# Fitting a minibinder to a MarR family regulator

The surface covered by this binder ran from a helix end and its adjoining loop, across several short strands, to the side of another helix. It belonged to a MarR family transcriptional regulator from Leptospiraceae, and the binder was a helical protein of 94 residues. All structures and binding outcomes here came from computational prediction, and none was measured in an experiment.

Target sequence: MGRIVSLEDAFAYYINRTYRMLRVDFIHITREAGHELTPEQYFVLNKLYHRPGQSQSDLSAELNDRANMKRGLDVLEKAGLVERRSDDRDRRKNRVFLTDRGLQVVQSLNPAIEKARRRVYAGLNAKDMSAMRRILDIIETNLSREI

Starting binder: MKKITKESASLNVKDVIEFYRLLREYFSNKDKKKELEEKMRKVLEKLLKKKEYSYNDAVVLFNMARVVSPKMYEFLEKKSPLIVETAKEYLKEQ

At the start, the binder's helix 1 lay across the target's F97, D100 and L103, while helix 3 met the target's Y49, H50 and R51. Each candidate carried substitutions in the binder and was compared with the parent, the best design up to that point.

## The edge around H50

The first candidate combined V13L, N63L and R66Q, and predicted affinity fell steeply. In the parent, V13 touched the target's Q107, N63 hydrogen-bonded to the backbone of its H50, and R66 sat near its like-charged R51. A leucine side chain cannot make N63's bond, a possible cause, but the candidate had no reliable binding pose to inspect.

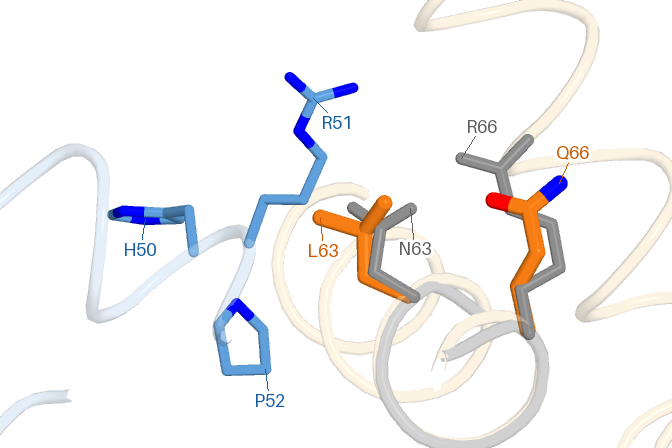
N63L and R66Q, laid onto the parent's pose near H50, R51 and P52, with old side chains gray, new ones orange and target residues blue. The close-ups each come from a single predicted structure, whose polar contacts are dashed; the text counts only contacts that most of the models share.

N56K with N63Q also brought a large fall in predicted affinity. N56 had only grazed the target's H50, and again no dependable pose emerged. Both candidates had replaced N63, hinting that its short amide suited this edge, though neither changed it alone.

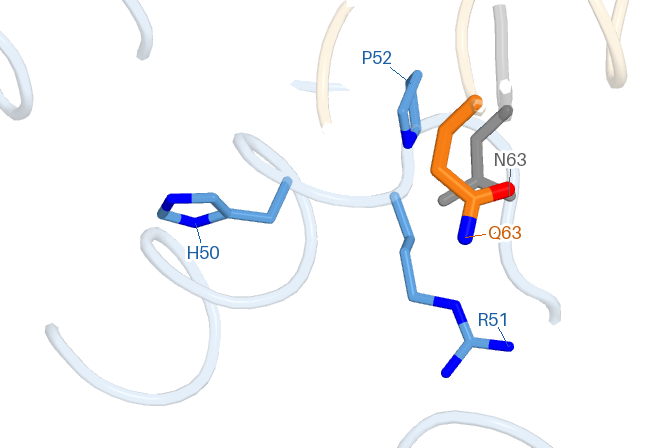
N63Q beside the target's H50, R51 and P52.

With E25R and M64Y, predicted affinity rose sharply. Neither original residue had held a lasting contact, and R25 merely brushed the target's R85. Y64, however, lay against the target's P52 and hydrogen-bonded to the backbone of its Y49. The binder's Y20 gave up that backbone, bonding instead to those of target L48 and L98 and touching F97. A tyrosine offers both a flat ring and a hydroxyl, and the new one probably helped seat its neighbor. This candidate became the parent.

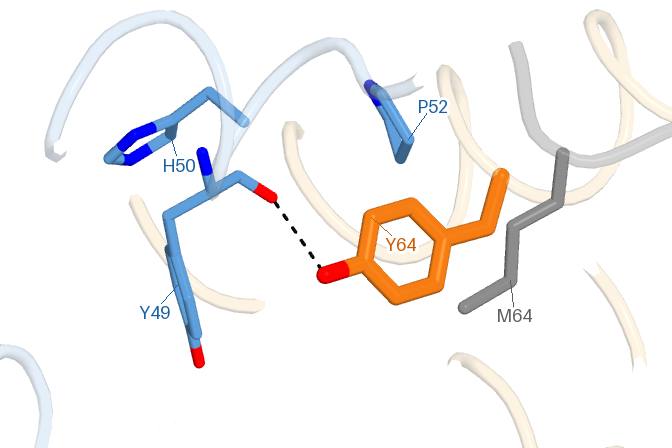
M64Y with the target's Y49, H50 and P52.

## Across the strands and the P52 loop

Predicted affinity rose again with S10Q, R25E and F27M. Q10 reached the target's P111 and bonded to the backbone of its Q107, where serine had made no stable contact. The restored E25 formed a salt bridge with target R85. M27 kept phenylalanine's contacts with target R95 and F97, added G53, and made a backbone-to-backbone hydrogen bond with D88. Any of these could have helped, and all three substitutions were carried forward.

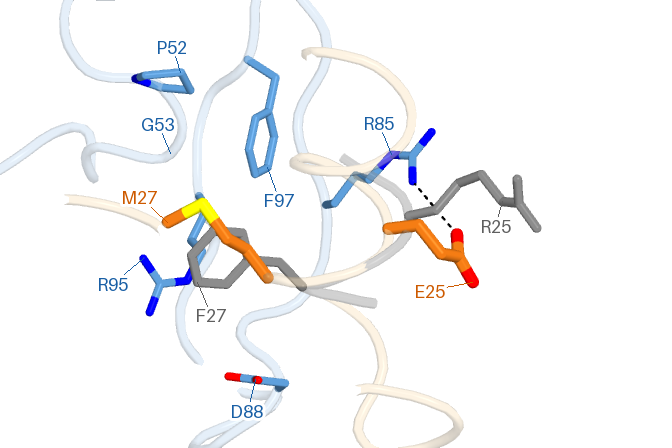
F27M and R25E among the target's P52, G53, R85, D88, R95 and F97.

The pair L11A and Y64N sent predicted affinity far down. Position 11 lost its backbone bond to the target's Q107, and neighboring Q10 let go as well. N64 scarcely reached target P52 and made no bond to Y49, so it seemed too short to replace tyrosine, although the binder's loop may have shared the blame.

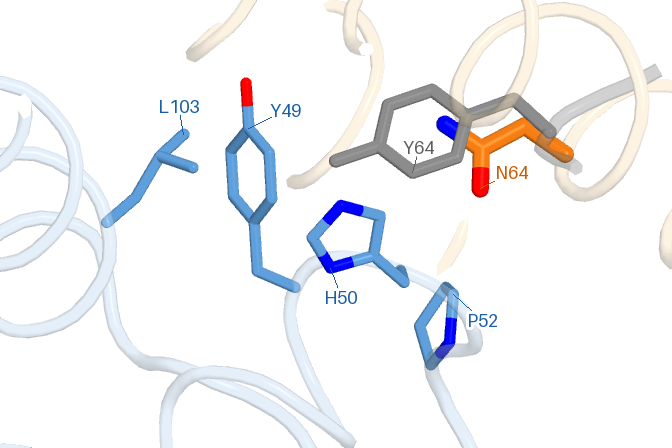
Y64N near the target's Y49, H50, P52 and L103.

A steep fall in predicted affinity followed E7D and R24W. D7 preserved the salt bridge to target R118. R24 had paired with the target's acidic E83 and D100 and bonded to the backbone of L98, whereas tryptophan only rested against R85 and F97. The binder's E25 and M27 also lost their polar contacts. Removing a positive charge from between two acids was the likelier cause.

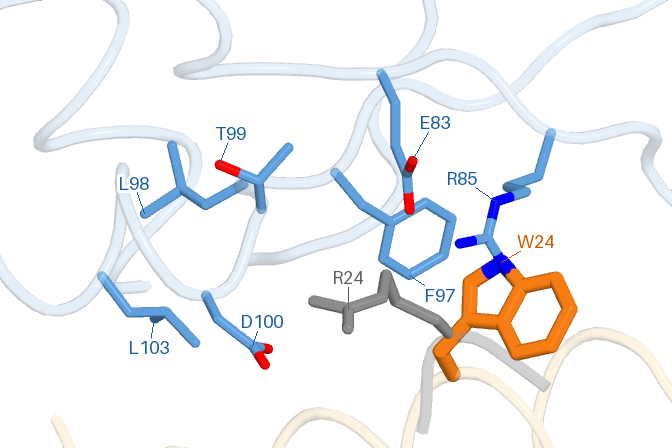
R24W amid the target's E83, R85, F97, L98 and D100.

When E7D came with V67N instead, predicted affinity held steady, and the parent was kept. D7 again paired with target R118, while N67 skimmed the target's H50, R51 and P52, which valine had not engaged. The apparent tolerance of E7D pointed further toward R24W as the cause of the preceding fall.

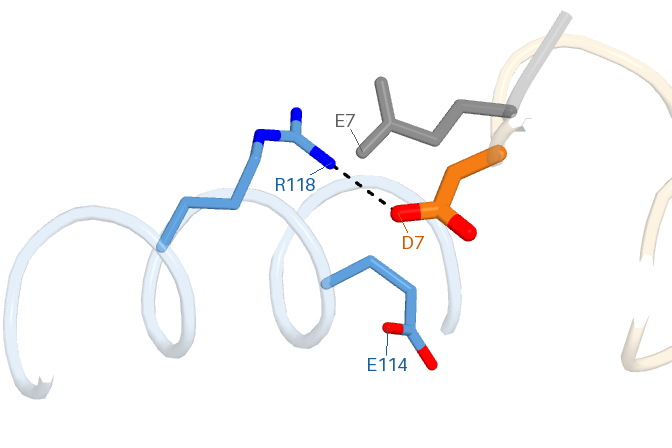
E7D beside the target's E114 and R118.

R21N and R66Q left predicted affinity essentially unchanged and were not adopted. N21 replaced a salt bridge to target D100 with a hydrogen bond, and position 66 made no persistent contact either way. The binder's R24 lost its bonds to target D100 and L98, but binder D57 and N63 gained bonds to target Y49 and H50, perhaps in compensation.

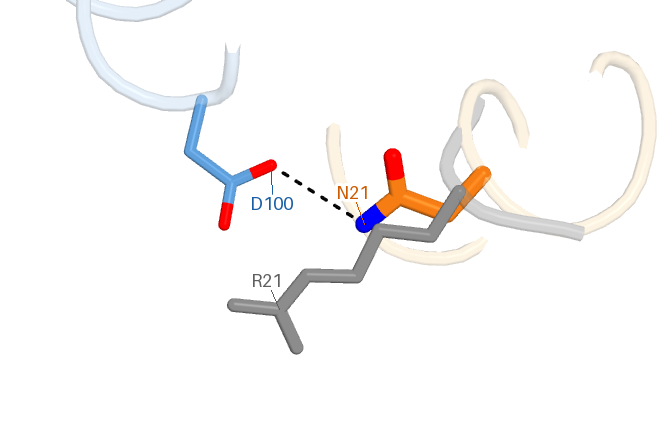
R21N facing the target's D100.

Restoring two starting residues through M27F and Y64M lowered predicted affinity greatly. F27 lost the contacts with target G53 and D88, and M64 did not hold the target at all. The binder's Y20 returned to the backbone of target Y49, abandoning L48, F97 and L98. Since F27 had been present during the earlier large rise, losing Y64 was the stronger suspect.

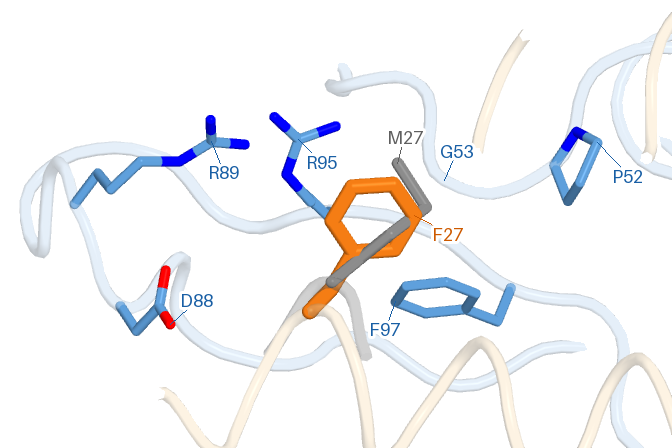
M27F near the target's G53, D88, R95 and F97.

## Along helix 1

Predicted affinity fell with V13L, R21H and R24L. L13 added target Q104 to its contact with Q107, and H21 hydrogen-bonded to target D100 in place of a salt bridge. L24 retained only target F97. As with tryptophan, a hydrophobic side chain here kept some packing but could not satisfy the nearby acids, which plausibly explained the fall.

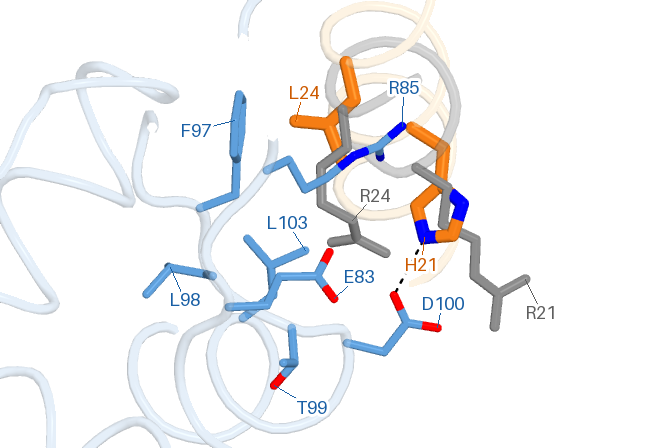
R24L and R21H with the target's E83, R85, F97 and D100.

I17N together with M27H made little difference to predicted affinity, so the parent stood. N17 traded isoleucine's packing against target D100, L103 and Q104 for a hydrogen bond to Q107. H27 kept the target's R95 and the backbone bond to D88 but lost G53 and F97. The binder's Q10 also lost its bond, while its V16 and Y20 gained contact with target Y49, possibly offsetting these losses.

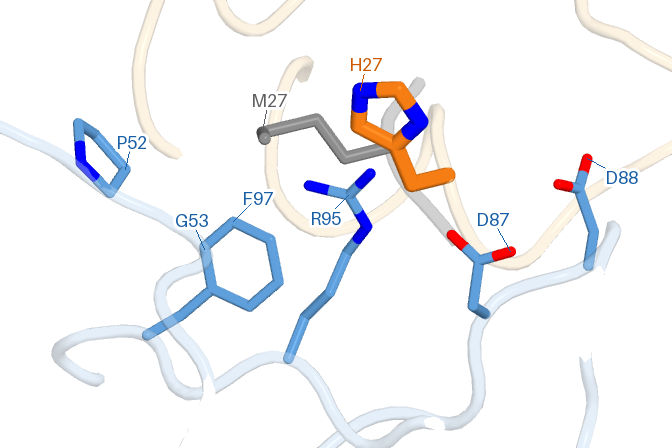
M27H near the target's G53, D88, R95 and F97.

The combination of S28E, N56T and V60I reduced predicted affinity. E28 added a salt bridge to target R85, and I60 touched target Y49 and H50 as valine had. T56 still met target H50, but without the hydrogen bond that N56 made in this parent. Farther away, the binder's Q10 lost its hold on target Q107 and P111. A new salt bridge evidently did not guarantee an overall gain.

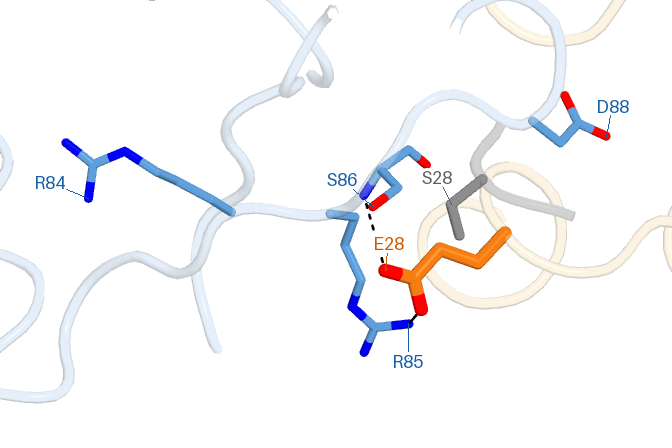
S28E beside the target's R84, R85, S86 and D88.

## The N-terminal loop and helix 3

For E7T with L11R, predicted affinity went down. Uncharged T7 lost the salt bridge to target R118 and only grazed E114. R11 lacked leucine's backbone bond to target Q107, and the binder's Q10 switched from Q107 to target Y49. The loop appeared to have shifted, though the two substitutions could not be separated.

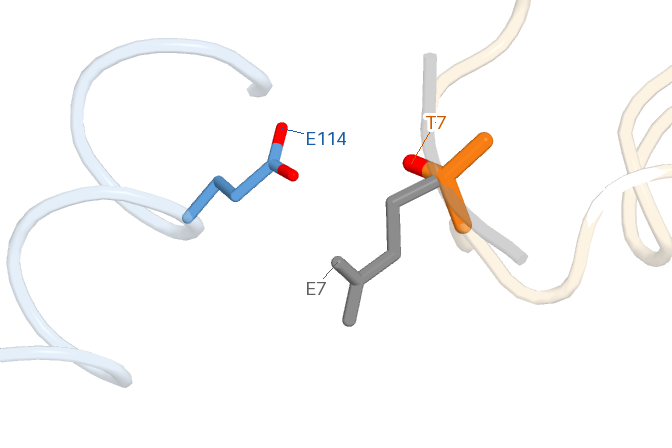
E7T near the target's E114, with the old binder laid onto the new pose.

V13L and N56S raised predicted affinity, giving a new parent. The longer L13 reached target Q104 as well as Q107, while the binder's I17 gave up Q104. S56 kept the hydrogen bond to target H50 with a smaller side chain, and binder R24 regained close packing with target E83. These modest changes did not clearly explain the rise. They did suggest that V13L had not driven the earlier falls in which it appeared.

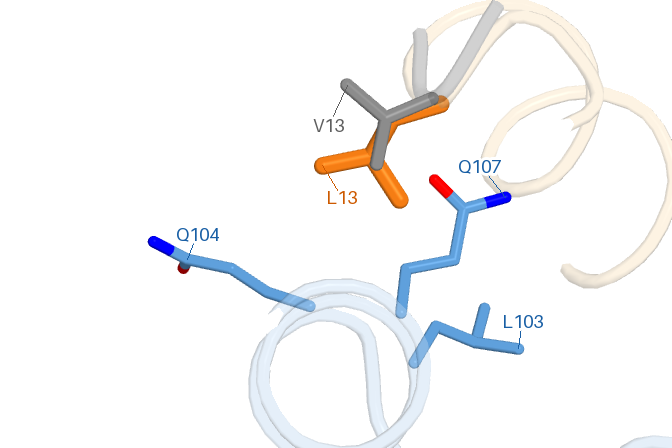
V13L against the target's L103, Q104 and Q107.

Predicted affinity dropped a long way with S56T and Y64Q. T56 bonded to target E114 rather than H50. Q64 still touched target P52 and bonded to the backbones of Y49 and H50, yet the binder's Y20 moved back to Y49 and lost target L48 and F97. Hydrogen bonding at position 64 therefore seemed insufficient without the ring, although T56 may also have contributed.

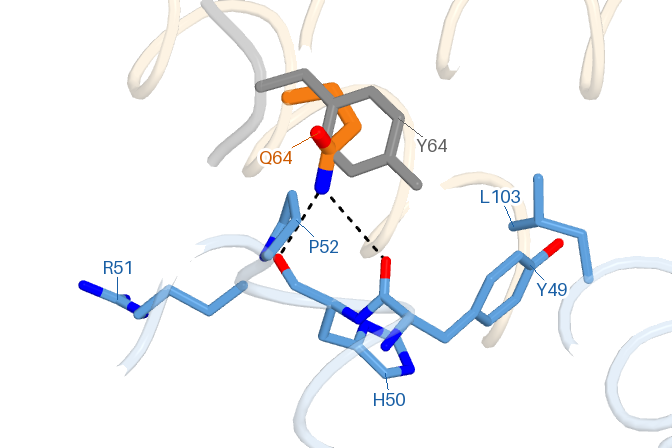
Y64Q beside the target's Y49, H50, R51 and P52.

Q10E, M27Y and V60K produced a large decline in predicted affinity. E10 exchanged the backbone bond to target Q107 for bonds to Y49 and N110. Y27 kept target R95 and F97 but lost the backbone bond to D88. K60 brought a charge to valine's place against target Y49 and H50. The binder's Y20 again lost target F97, along with its bond to L98, but no single substitution could be held responsible.

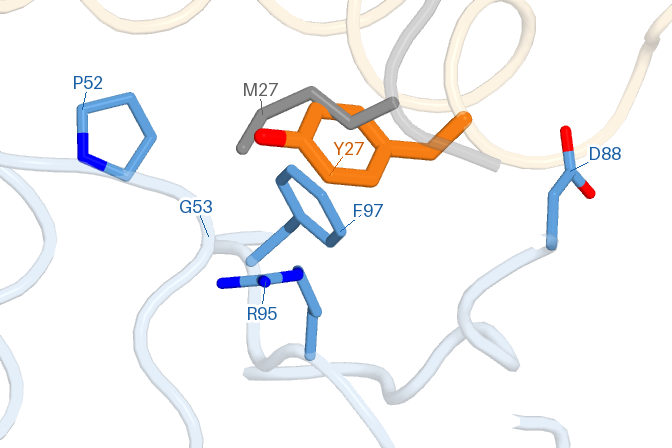
M27Y among the target's P52, G53, D88, R95 and F97.

## The whole interface

The best design was the candidate that added V13L and N56S. It differed from the start by S10Q, V13L, F27M, N56S and M64Y, with much higher predicted affinity and a confidently modelled interface.

Final binder: MKKITKESAQLNLKDVIEFYRLLREYMSNKDKKKELEEKMRKVLEKLLKKKEYSYSDAVVLFNYARVVSPKMYEFLEKKSPLIVETAKEYLKEQ

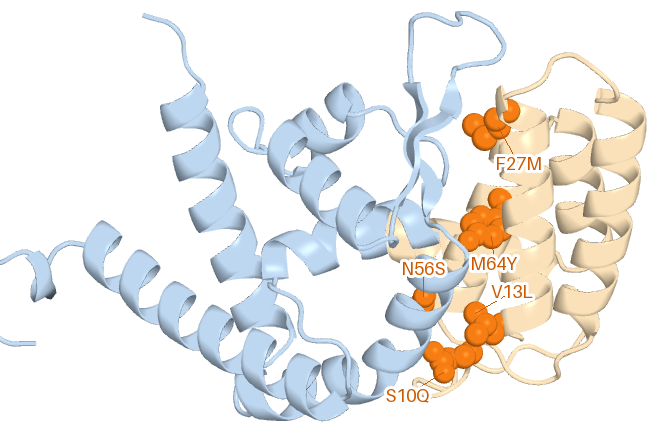
The final complex, with the target pale blue, the binder pale orange and side chains that differ from the start as orange spheres.

The predictions favored two binder tyrosines at the center: Y64 against the target's P52 and Y49 backbone, and Y20 against its F97 and L103, bonded to the backbones of L48 and L98. They also favored arginine at position 24, between the target's E83 and D100. Around this core, the preferred binder had glutamine at 10 and leucines at 11 and 13 by target Q107, an acid at 7 near target R118, and flexible methionine at 27 over target R95 and F97. Beside target H50, it had compact side chains in S56, V60 and N63. Positions 17, 21, 66 and 67 appeared more forgiving.

Because substitutions always came in groups, these preferences remained inferences. The predictions argued most consistently against replacing Y64, putting a hydrophobic residue at 24, enlarging the side chains at 60 and 63, or disturbing L11.